# A nanobody on a dioxygenase ferredoxin

The surface this nanobody covers spans several strands, a short helix and a loop near the N-terminus of its target, the ferredoxin component of the naphthalene 1,2-dioxygenase system from Pseudomonadota. All structures and outcomes here come from computation, not from experiment.

Target: MTASQALIFPEQANSGQWIAVGTLAELFGQGDCAGVQVSGRKVGLFKVDDELFAVDDICTHGNALLSDGDLDGYEIECPLHAGAFDLRSGKALCSPLLKNTRCHQVKAEDGCVFVQLVTVEA

Starting nanobody: QVQLQESGGGLVQAGGSLRLSCAASGSSISNYIMGWYRQAPGKEREFVAGILGEGYTNYADSVKGRFTISRDNDTVYLQMNSLKPEDTAVYYCAAYSNVVSRHRPPSQYWGQGTQVTVSS

Backbone model:
């Protein structure tokens, strides 16, 4: 049995699978960036004013988590300064050789945060 | 660190009720995702019920309408009504935080379990 199995609640209300990941207080009580693990995937969560964004947390350059980076408006800069991404689209900024990151769906209801993972196209 | 201790298990006749408790010590669990799981002999551990915050709950289909999860500060409860022999299992309380720091995995804590036996 793996020690890393997460407790994930299936949400019944929507057509996709929405996975509960925590409360706003836990995730954003100490800052606007939080890393979470969802179904074995590392996801970065970001709060810009009252909007929430979710992207793959591993920087596409590698070896860094975007949730540990610097948030400025809708832009998240990798902590190793390897590049930055627009949270609304996943578009890599500042370098044409850096791959875009993948955006996931995220919402908050009643102080609870839910993520719907985007599957990679086959 | 969080330590979880279940209590309230025992022997009950079919149709009866039991209330399980899960007490947390070490650190507060108020912001953790809390859940109950169960494992019958020869079977894999299965999800029973979960609670996030004070308003969001979820249940396995096999227990919906019969079991109710709730919490009061650092104690989580599972009210089990209309018990069936199929509910016989060891019941585990679990606490999980998905928040990670750099290179730290999610925090996950399990109790040692409490036996529930439902006789016909």
């Amino acid at each position: 049995m793996t020690a890393s199995q997460a407790l994930i609640f299936p949400e019944q209300a929507n057509s996709g699978q929405w996975i509960a990941v925590g409360t706003l207080a836990e995730l954003f009580g100490q800052g606007d960036c939080a890393g979470v693990q969802v179904s074995g995937r590392k996801v970065g969560l970001f709060k810009v004013d009252d909007e929430l964004f979710a992207v793959d947390d591993i920087c596409t350059h590698g070896n860094a988590l975007l949730s540990d980076g610097d948030l400025d408006g809708y832009e998240i800069e990798c902590p190793l300064h390897a590049g930055a991404f627009d949270l609304r689209s996943g578009k890599a900024l500042c370098s044409p050789l850096l791959k875009n990151t993948r955006c996931h769906q995220v919402k908050a209801e009643d102080g609870c945060v839910f993520v719907q993972l985007v599957t990679v196209e086959a | 660190q969080v330590q979880l201790q279940e209590s309230g298990g025992g022997l009950v006749q079919a149709g009866g009720s039991l209330r399980l408790s899960c007490a947390a010590s070490g650190s507060s669990i108020s912001n953790y995702i809390m859940g109950w799981y169960r494992q019958a002999p020869g079977k894999e551990r299965e999800f029973v019920a979960g609670i996030l915050g004070e308003g969001y709950t979820n249940y396995a289909d096999s227990v919906k309408g019969r079991f109710t999860i709730s919490r009061d500060n650092d104690t989580v409860y599972l009210q089990m009504n209309s018990l069936k022999p199929e509910d016989t299992a060891v019941y585990y309380c679990a606490a999980y935080s998905n928040v990670v720091s750099r290179h730290r995995p999610p925090s996950q804590y399990w109790g040692q379990g409490t036996q529930v036996t439902v006789s016909s």

Each step mutates the template, the best design so far, beginning with the starting nanobody. Mutations are in the binder, and the residues they touch are the target's. Numbering is sequential along each chain, not by an antibody scheme.

## CDR2 and its neighbors

Step 1. Binder Tyr56 lies against target Phe9 and Phe114, and Asn58 against Phe9. What does Tyr56Phe/Asn58Gly do?

Prediction: The pair is computed to be favorable and becomes the template. Phe56 adds Gln12 and Ala20, Gly58 only grazes the target, and binder Ile33 and Asn98 lose some packing. Shedding polar groups may suit this hydrophobic patch, though neither mutation is tested alone.

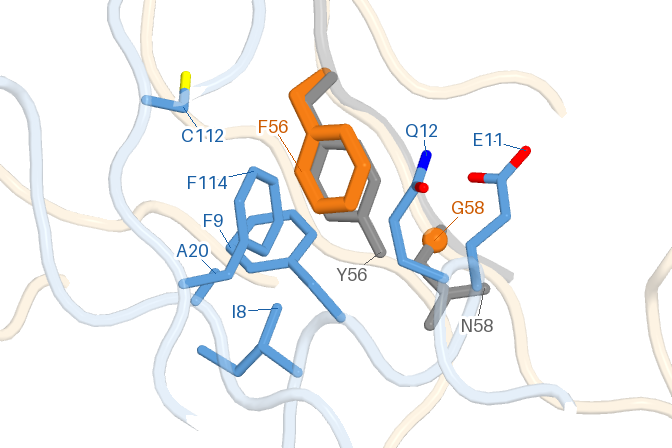
Tyr56Phe/Asn58Gly near target Phe9, Ala20 and Phe114, with old side chains gray, new ones orange and target residues blue. Dashes in these pictures mark polar contacts in a single prediction; some don't hold up in repeat predictions, and the text doesn't count them.

Step 2. Leu52 rests on target Gly22, Thr23 and Cys112. How does Leu52Gln fare?

Prediction: It comes out far behind, with no reliable placement on the target. A polar amide probably cannot replace leucine's nonpolar packing.

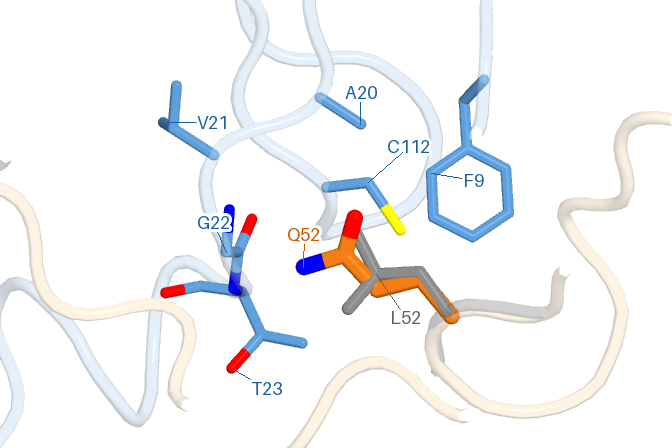
Leu52Gln overlaid on the template's pose, near target Gly22, Thr23 and Cys112.

Step 3. Ile33 touches target Phe9, while Phe56 covers Phe9, Gln12, Ala20 and Phe114. What follows from Ile33Lys/Phe56Met?

Prediction: The variant is predicted to bind far worse, and its pose is uncertain. A charge beside Phe9, the loss of an aromatic ring, or both could be responsible.

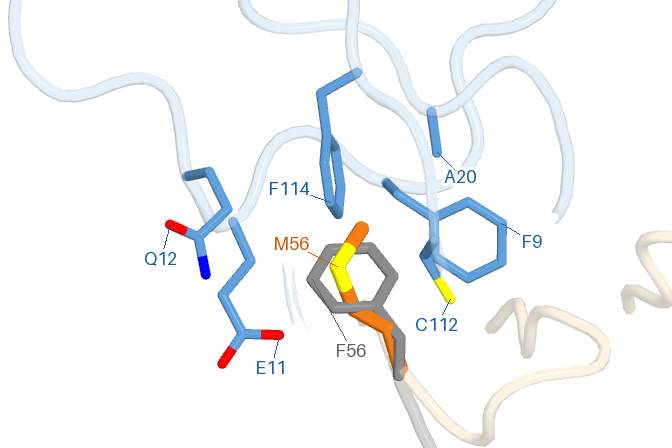
Phe56Met overlaid on the template's pose, near target Phe9, Ala20 and Phe114.

Step 4. Phe56 has those same partners, and Gly58 brushes target Phe9 and Glu11. What about Phe56Tyr/Gly58Lys?

Prediction: The result is about level, so the template stays. Tyr56 keeps all but Gln12, and Lys58 leans on Phe9. The hydroxyl seems tolerable here, hinting that removing Asn58 mattered in step 1.

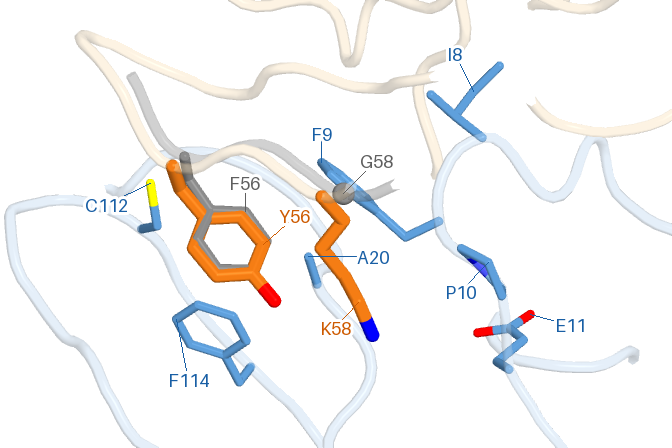
Phe56Tyr/Gly58Lys near target Phe9, Ala20 and Phe114.

## CDR3 and the target's strands

Step 5. Asn98 hydrogen-bonds to the backbone of target Val21 and pairs backbone to backbone with Gln37. What is the effect of Asn98Pro?

Prediction: It comes out ahead and is carried forward. Pro98 gives up the Val21 bond but keeps the Gln37 pairing and packs against Val21 and Val36; binder Ile33 also regains Val21. The nonpolar ring probably suits these valines and may stiffen the loop.

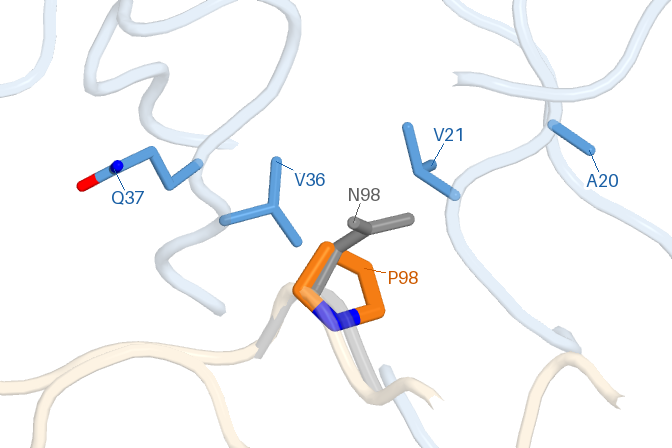
Asn98Pro beside target Val21, Val36 and Gln37.

Step 6. Val100 pairs with the backbone of target Gly35 and touches Gly35 and Val36. Does Val100Ile change anything?

Prediction: It is computed to be about neutral and is not kept. Ile100 retains those contacts and reaches Lys42, but the pose shifts and binder Phe56 leaves Phe9. Gain and loss may cancel.

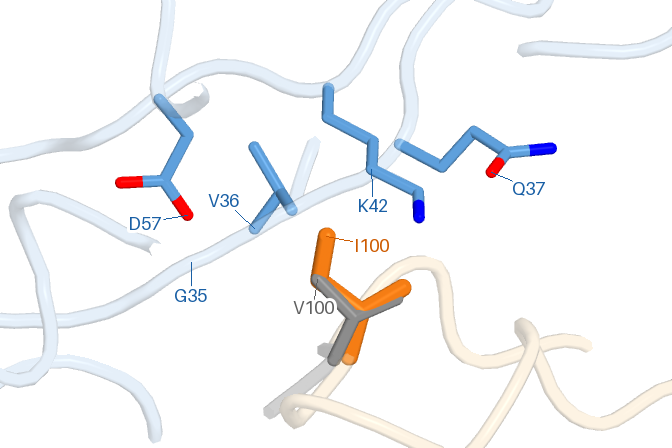
Val100Ile beside target Gly35, Val36 and Lys42.

Step 7. Phe56 now contacts target Leu7, Ile8, Phe9, Ala20 and Phe114, and Val99 contacts Glu26. How does Phe56Trp/Val99Gln compare?

Prediction: The pair is computed to be unfavorable. In a shifted pose, Trp56 touches only Cys112 and Phe114, and Gln99 moves to Leu27. Binder Ser97 loses its hydrogen bond to Glu26, and Pro98 loses Val36. Tryptophan may be too bulky, though Gln99 could share the blame.

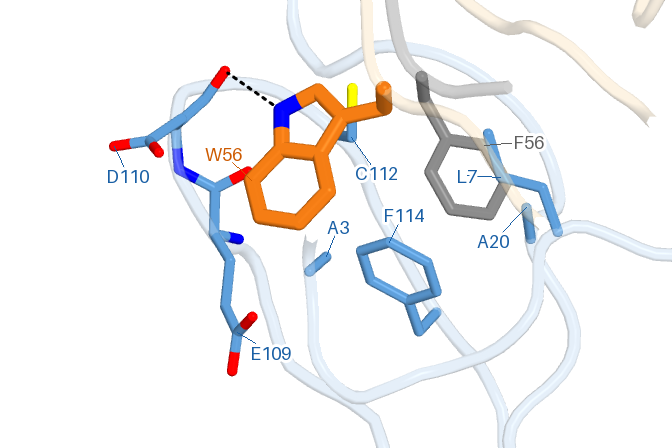
Phe56Trp among target Leu7, Cys112 and Phe114.

## The rim of the interface

Step 8. Neither Gly55 nor Gln108 has a steady target partner. What does Gly55Arg/Gln108Arg do?

Prediction: This variant is predicted to bind better and becomes the template. Arg55 forms salt bridges with target Glu109 and Asp110, and Arg108 with Glu11. Binder Phe56 trades Phe9 for Glu109 and Asp110, while Leu52 loses Thr23. Complementary charge likely explains the gain, with each arginine's share unknown.

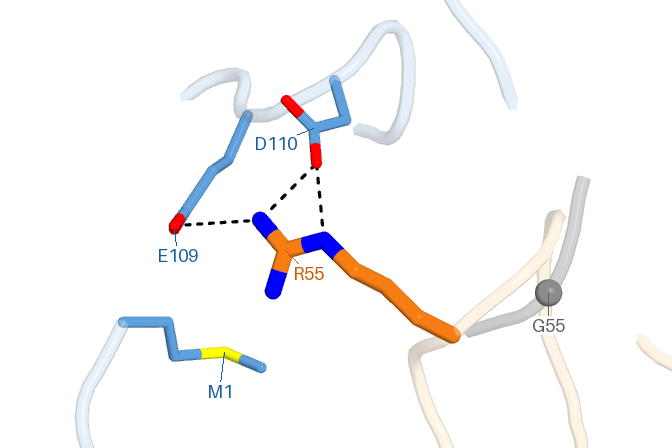
Gly55Arg beside target Glu109 and Asp110.

Step 9. Arg55 holds those two salt bridges, and Thr57 pairs with the backbone of target Leu7. Where does Arg55Leu/Thr57Ile land?

Prediction: It falls behind the template. Leu55 merely rests on Asp110, and Ile57 grazes Phe9 without the backbone bond. Either loss of polar contact could account for this.

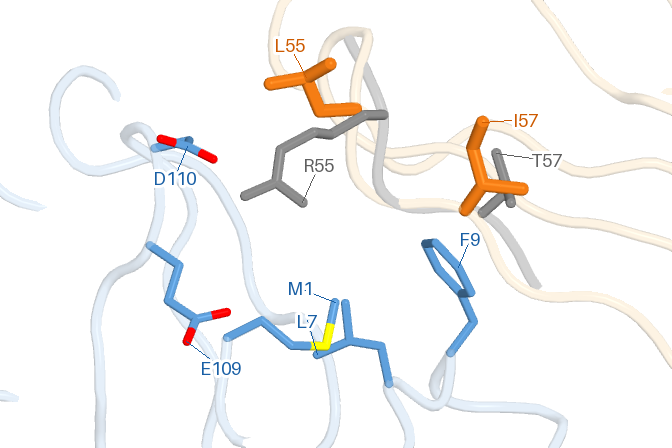
Arg55Leu/Thr57Ile near target Leu7, Phe9, Glu109 and Asp110.

Step 10. Ala94 has no lasting contact, and Arg108 forms a salt bridge with target Glu11. What comes of Ala94Leu/Arg108Lys?

Prediction: The pair comes out ahead and is adopted. Lys108 keeps the bridge, and Leu94 just reaches Phe9. Binder Ile33 gains Leu7 and Tyr96 gains Phe9 and Glu11, while Ser97 and Val99 lose Glu26. The benefit may be indirect, through closer seating on the N-terminal loop.

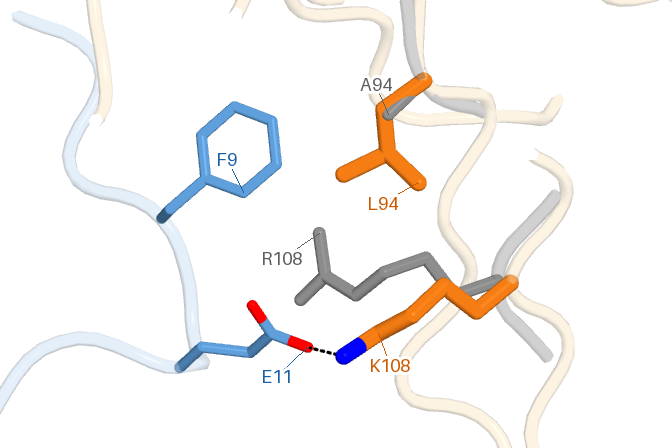
Ala94Leu/Arg108Lys near target Phe9 and Glu11.

## Along the target's N-terminal loop

Step 11. Tyr96 lies across target Phe9, Pro10 and Glu11. What happens with Tyr96Phe?

Prediction: The two designs are roughly tied, and Tyr96 stays. Phe96 keeps all three partners, and binder Ser97 and Val99 recover Glu26. The ring, rather than the hydroxyl, appears to do the work.

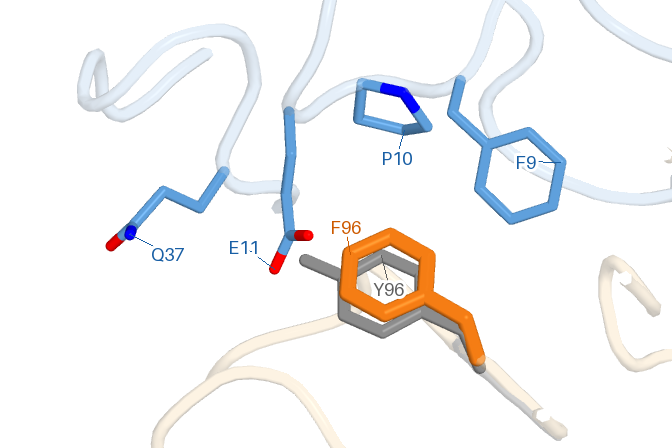
Tyr96Phe against target Phe9, Pro10 and Glu11.

Step 12. Phe56 now touches target Gln5, Glu109, Asp110, Cys112 and Phe114, and Gly58 skims Leu7. How does Phe56Tyr/Gly58Asn, restoring the starting residues, fare?

Prediction: It is computed to be strongly unfavorable. Tyr56 hydrogen-bonds to Glu109 and Asp110, and Asn58 to the Leu7 backbone, but binder Ile33 loses Leu7 and Tyr96 loses Phe9. The new bonds may not repay the lost packing. Step 4 casts more suspicion on Asn58, though its template differed.

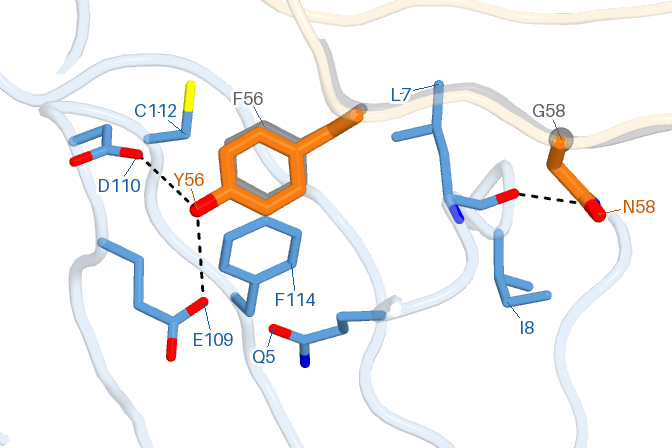
Phe56Tyr/Gly58Asn near target Leu7, Glu109, Asp110 and Phe114.

## The flanks of CDR2 and CDR3

Step 13. Ile51 grazes target Leu7, and Arg102 has no regular partner. What is the effect of Ile51Lys/Arg102Lys?

Prediction: The variant is predicted to bind worse. Lys51 still grazes Leu7, Lys102 brushes Asp68, and binder Tyr96 and Ser97 gain hydrogen bonds. These contacts do not explain the decline. Position 51 usually faces a nanobody's core, where a charge might disturb the fold.

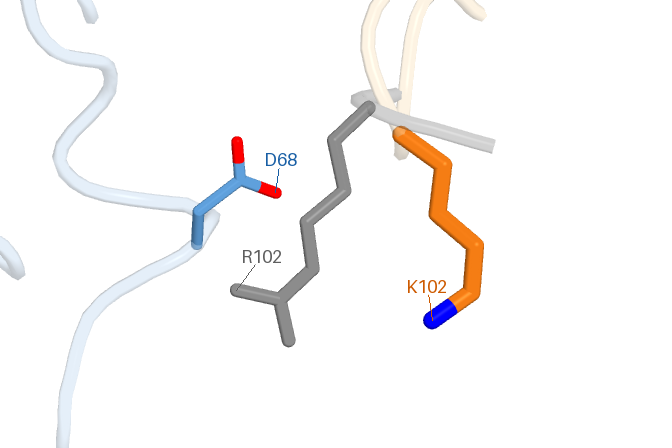
Arg102Lys near target Asp68.

Step 14. Thr57 pairs with the target's Leu7 backbone, while Val99 lightly touches Glu26, Leu27, Gly35 and Val36. What about Thr57Tyr/Val99Ile?

Prediction: The pair comes out behind. Tyr57 keeps the backbone bond and Ile99 settles against Glu26 and Leu27, so the contacts offer no clear cause.

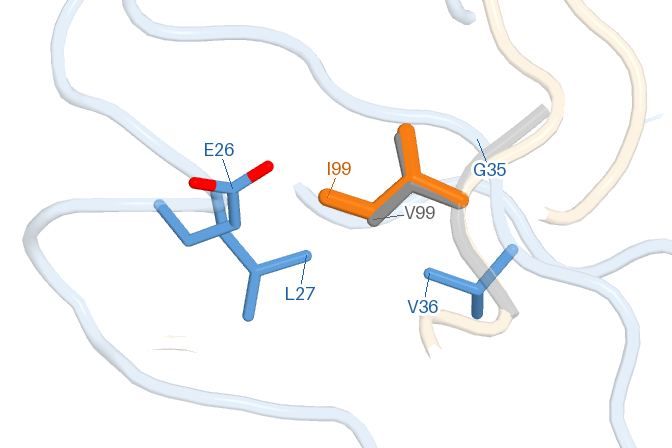
Val99Ile near target Glu26, Leu27, Gly35 and Val36.

Step 15. Leu52 sits on target Gly22 and Cys112, and Ser101 makes no steady contact. What does Leu52Ile/Ser101Thr do?

Prediction: It is computed to be unfavorable. Ile52 adds Ala20 and Thr101 skims Leu65. Binder Ser97 and Val99 regain Glu26, but Ile33 and Thr57 lose Leu7, and Phe56 loses Gln5. Isoleucine's different branching may unsettle CDR2, although Thr101 cannot be ruled out.

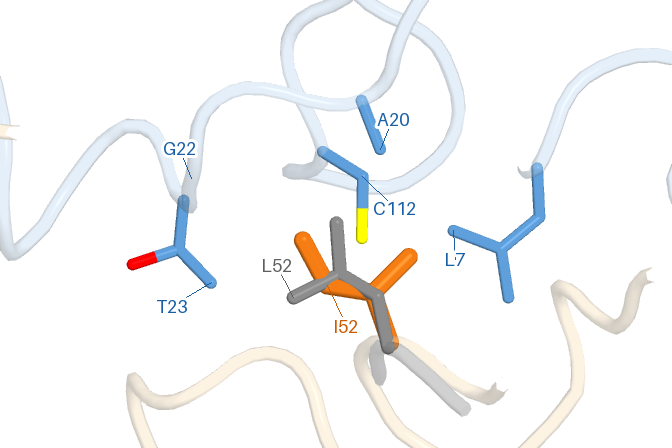
Leu52Ile near target Ala20, Gly22 and Cys112.

## The whole interface

The best design is the template from step 10, carrying Gly55Arg/Tyr56Phe/Asn58Gly/Ala94Leu/Asn98Pro/Gln108Lys. It is predicted to bind far better than the start, with moderate confidence in the modelled interface.

Final nanobody: QVQLQESGGGLVQAGGSLRLSCAASGSSISNYIMGWYRQAPGKEREFVAGILGERFTGYADSVKGRFTISRDNDTVYLQMNSLKPEDTAVYYCLAYSPVVSRHRPPSKYWGQGTQVTVSS

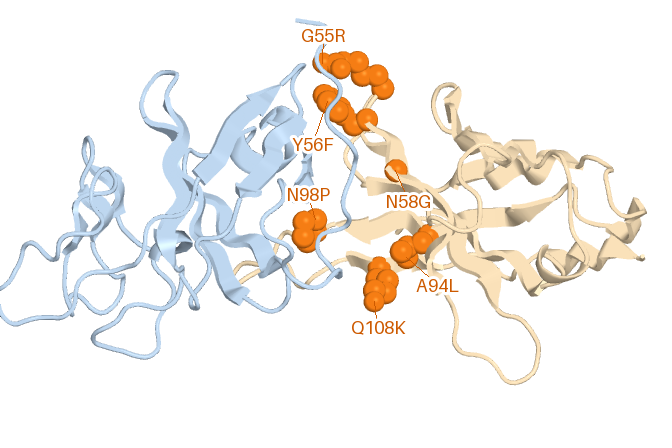
The final complex, with the target pale blue, the binder pale orange and side chains that differ from the start as orange spheres.

The predictions favor a nonpolar center with positive charges at its rim. Binder Ile33, Phe47 and an aromatic ring at 96 gather around target Phe9. Leu52 covers Gly22 and Cys112, Phe56 covers Cys112 and Phe114, and Pro98 fits Val21 and Val36. Backbone bonds from binder positions 57, 98 and 100 anchor Leu7, Gln37 and Gly35. At the rim, Arg55 meets target Glu109 and Asp110, and lysine or arginine at 108 meets Glu11.

The predictions argue most directly against glutamine at 52. On evidence from paired mutations only, they also discourage lysine at 33 or 51, methionine or tryptophan at 56, asparagine at 58, an uncharged leucine at 55, isoleucine at 52, and replacing Thr57 or Val99. Extra hydrogen bonds are not reliably favored when nonpolar packing is lost with them.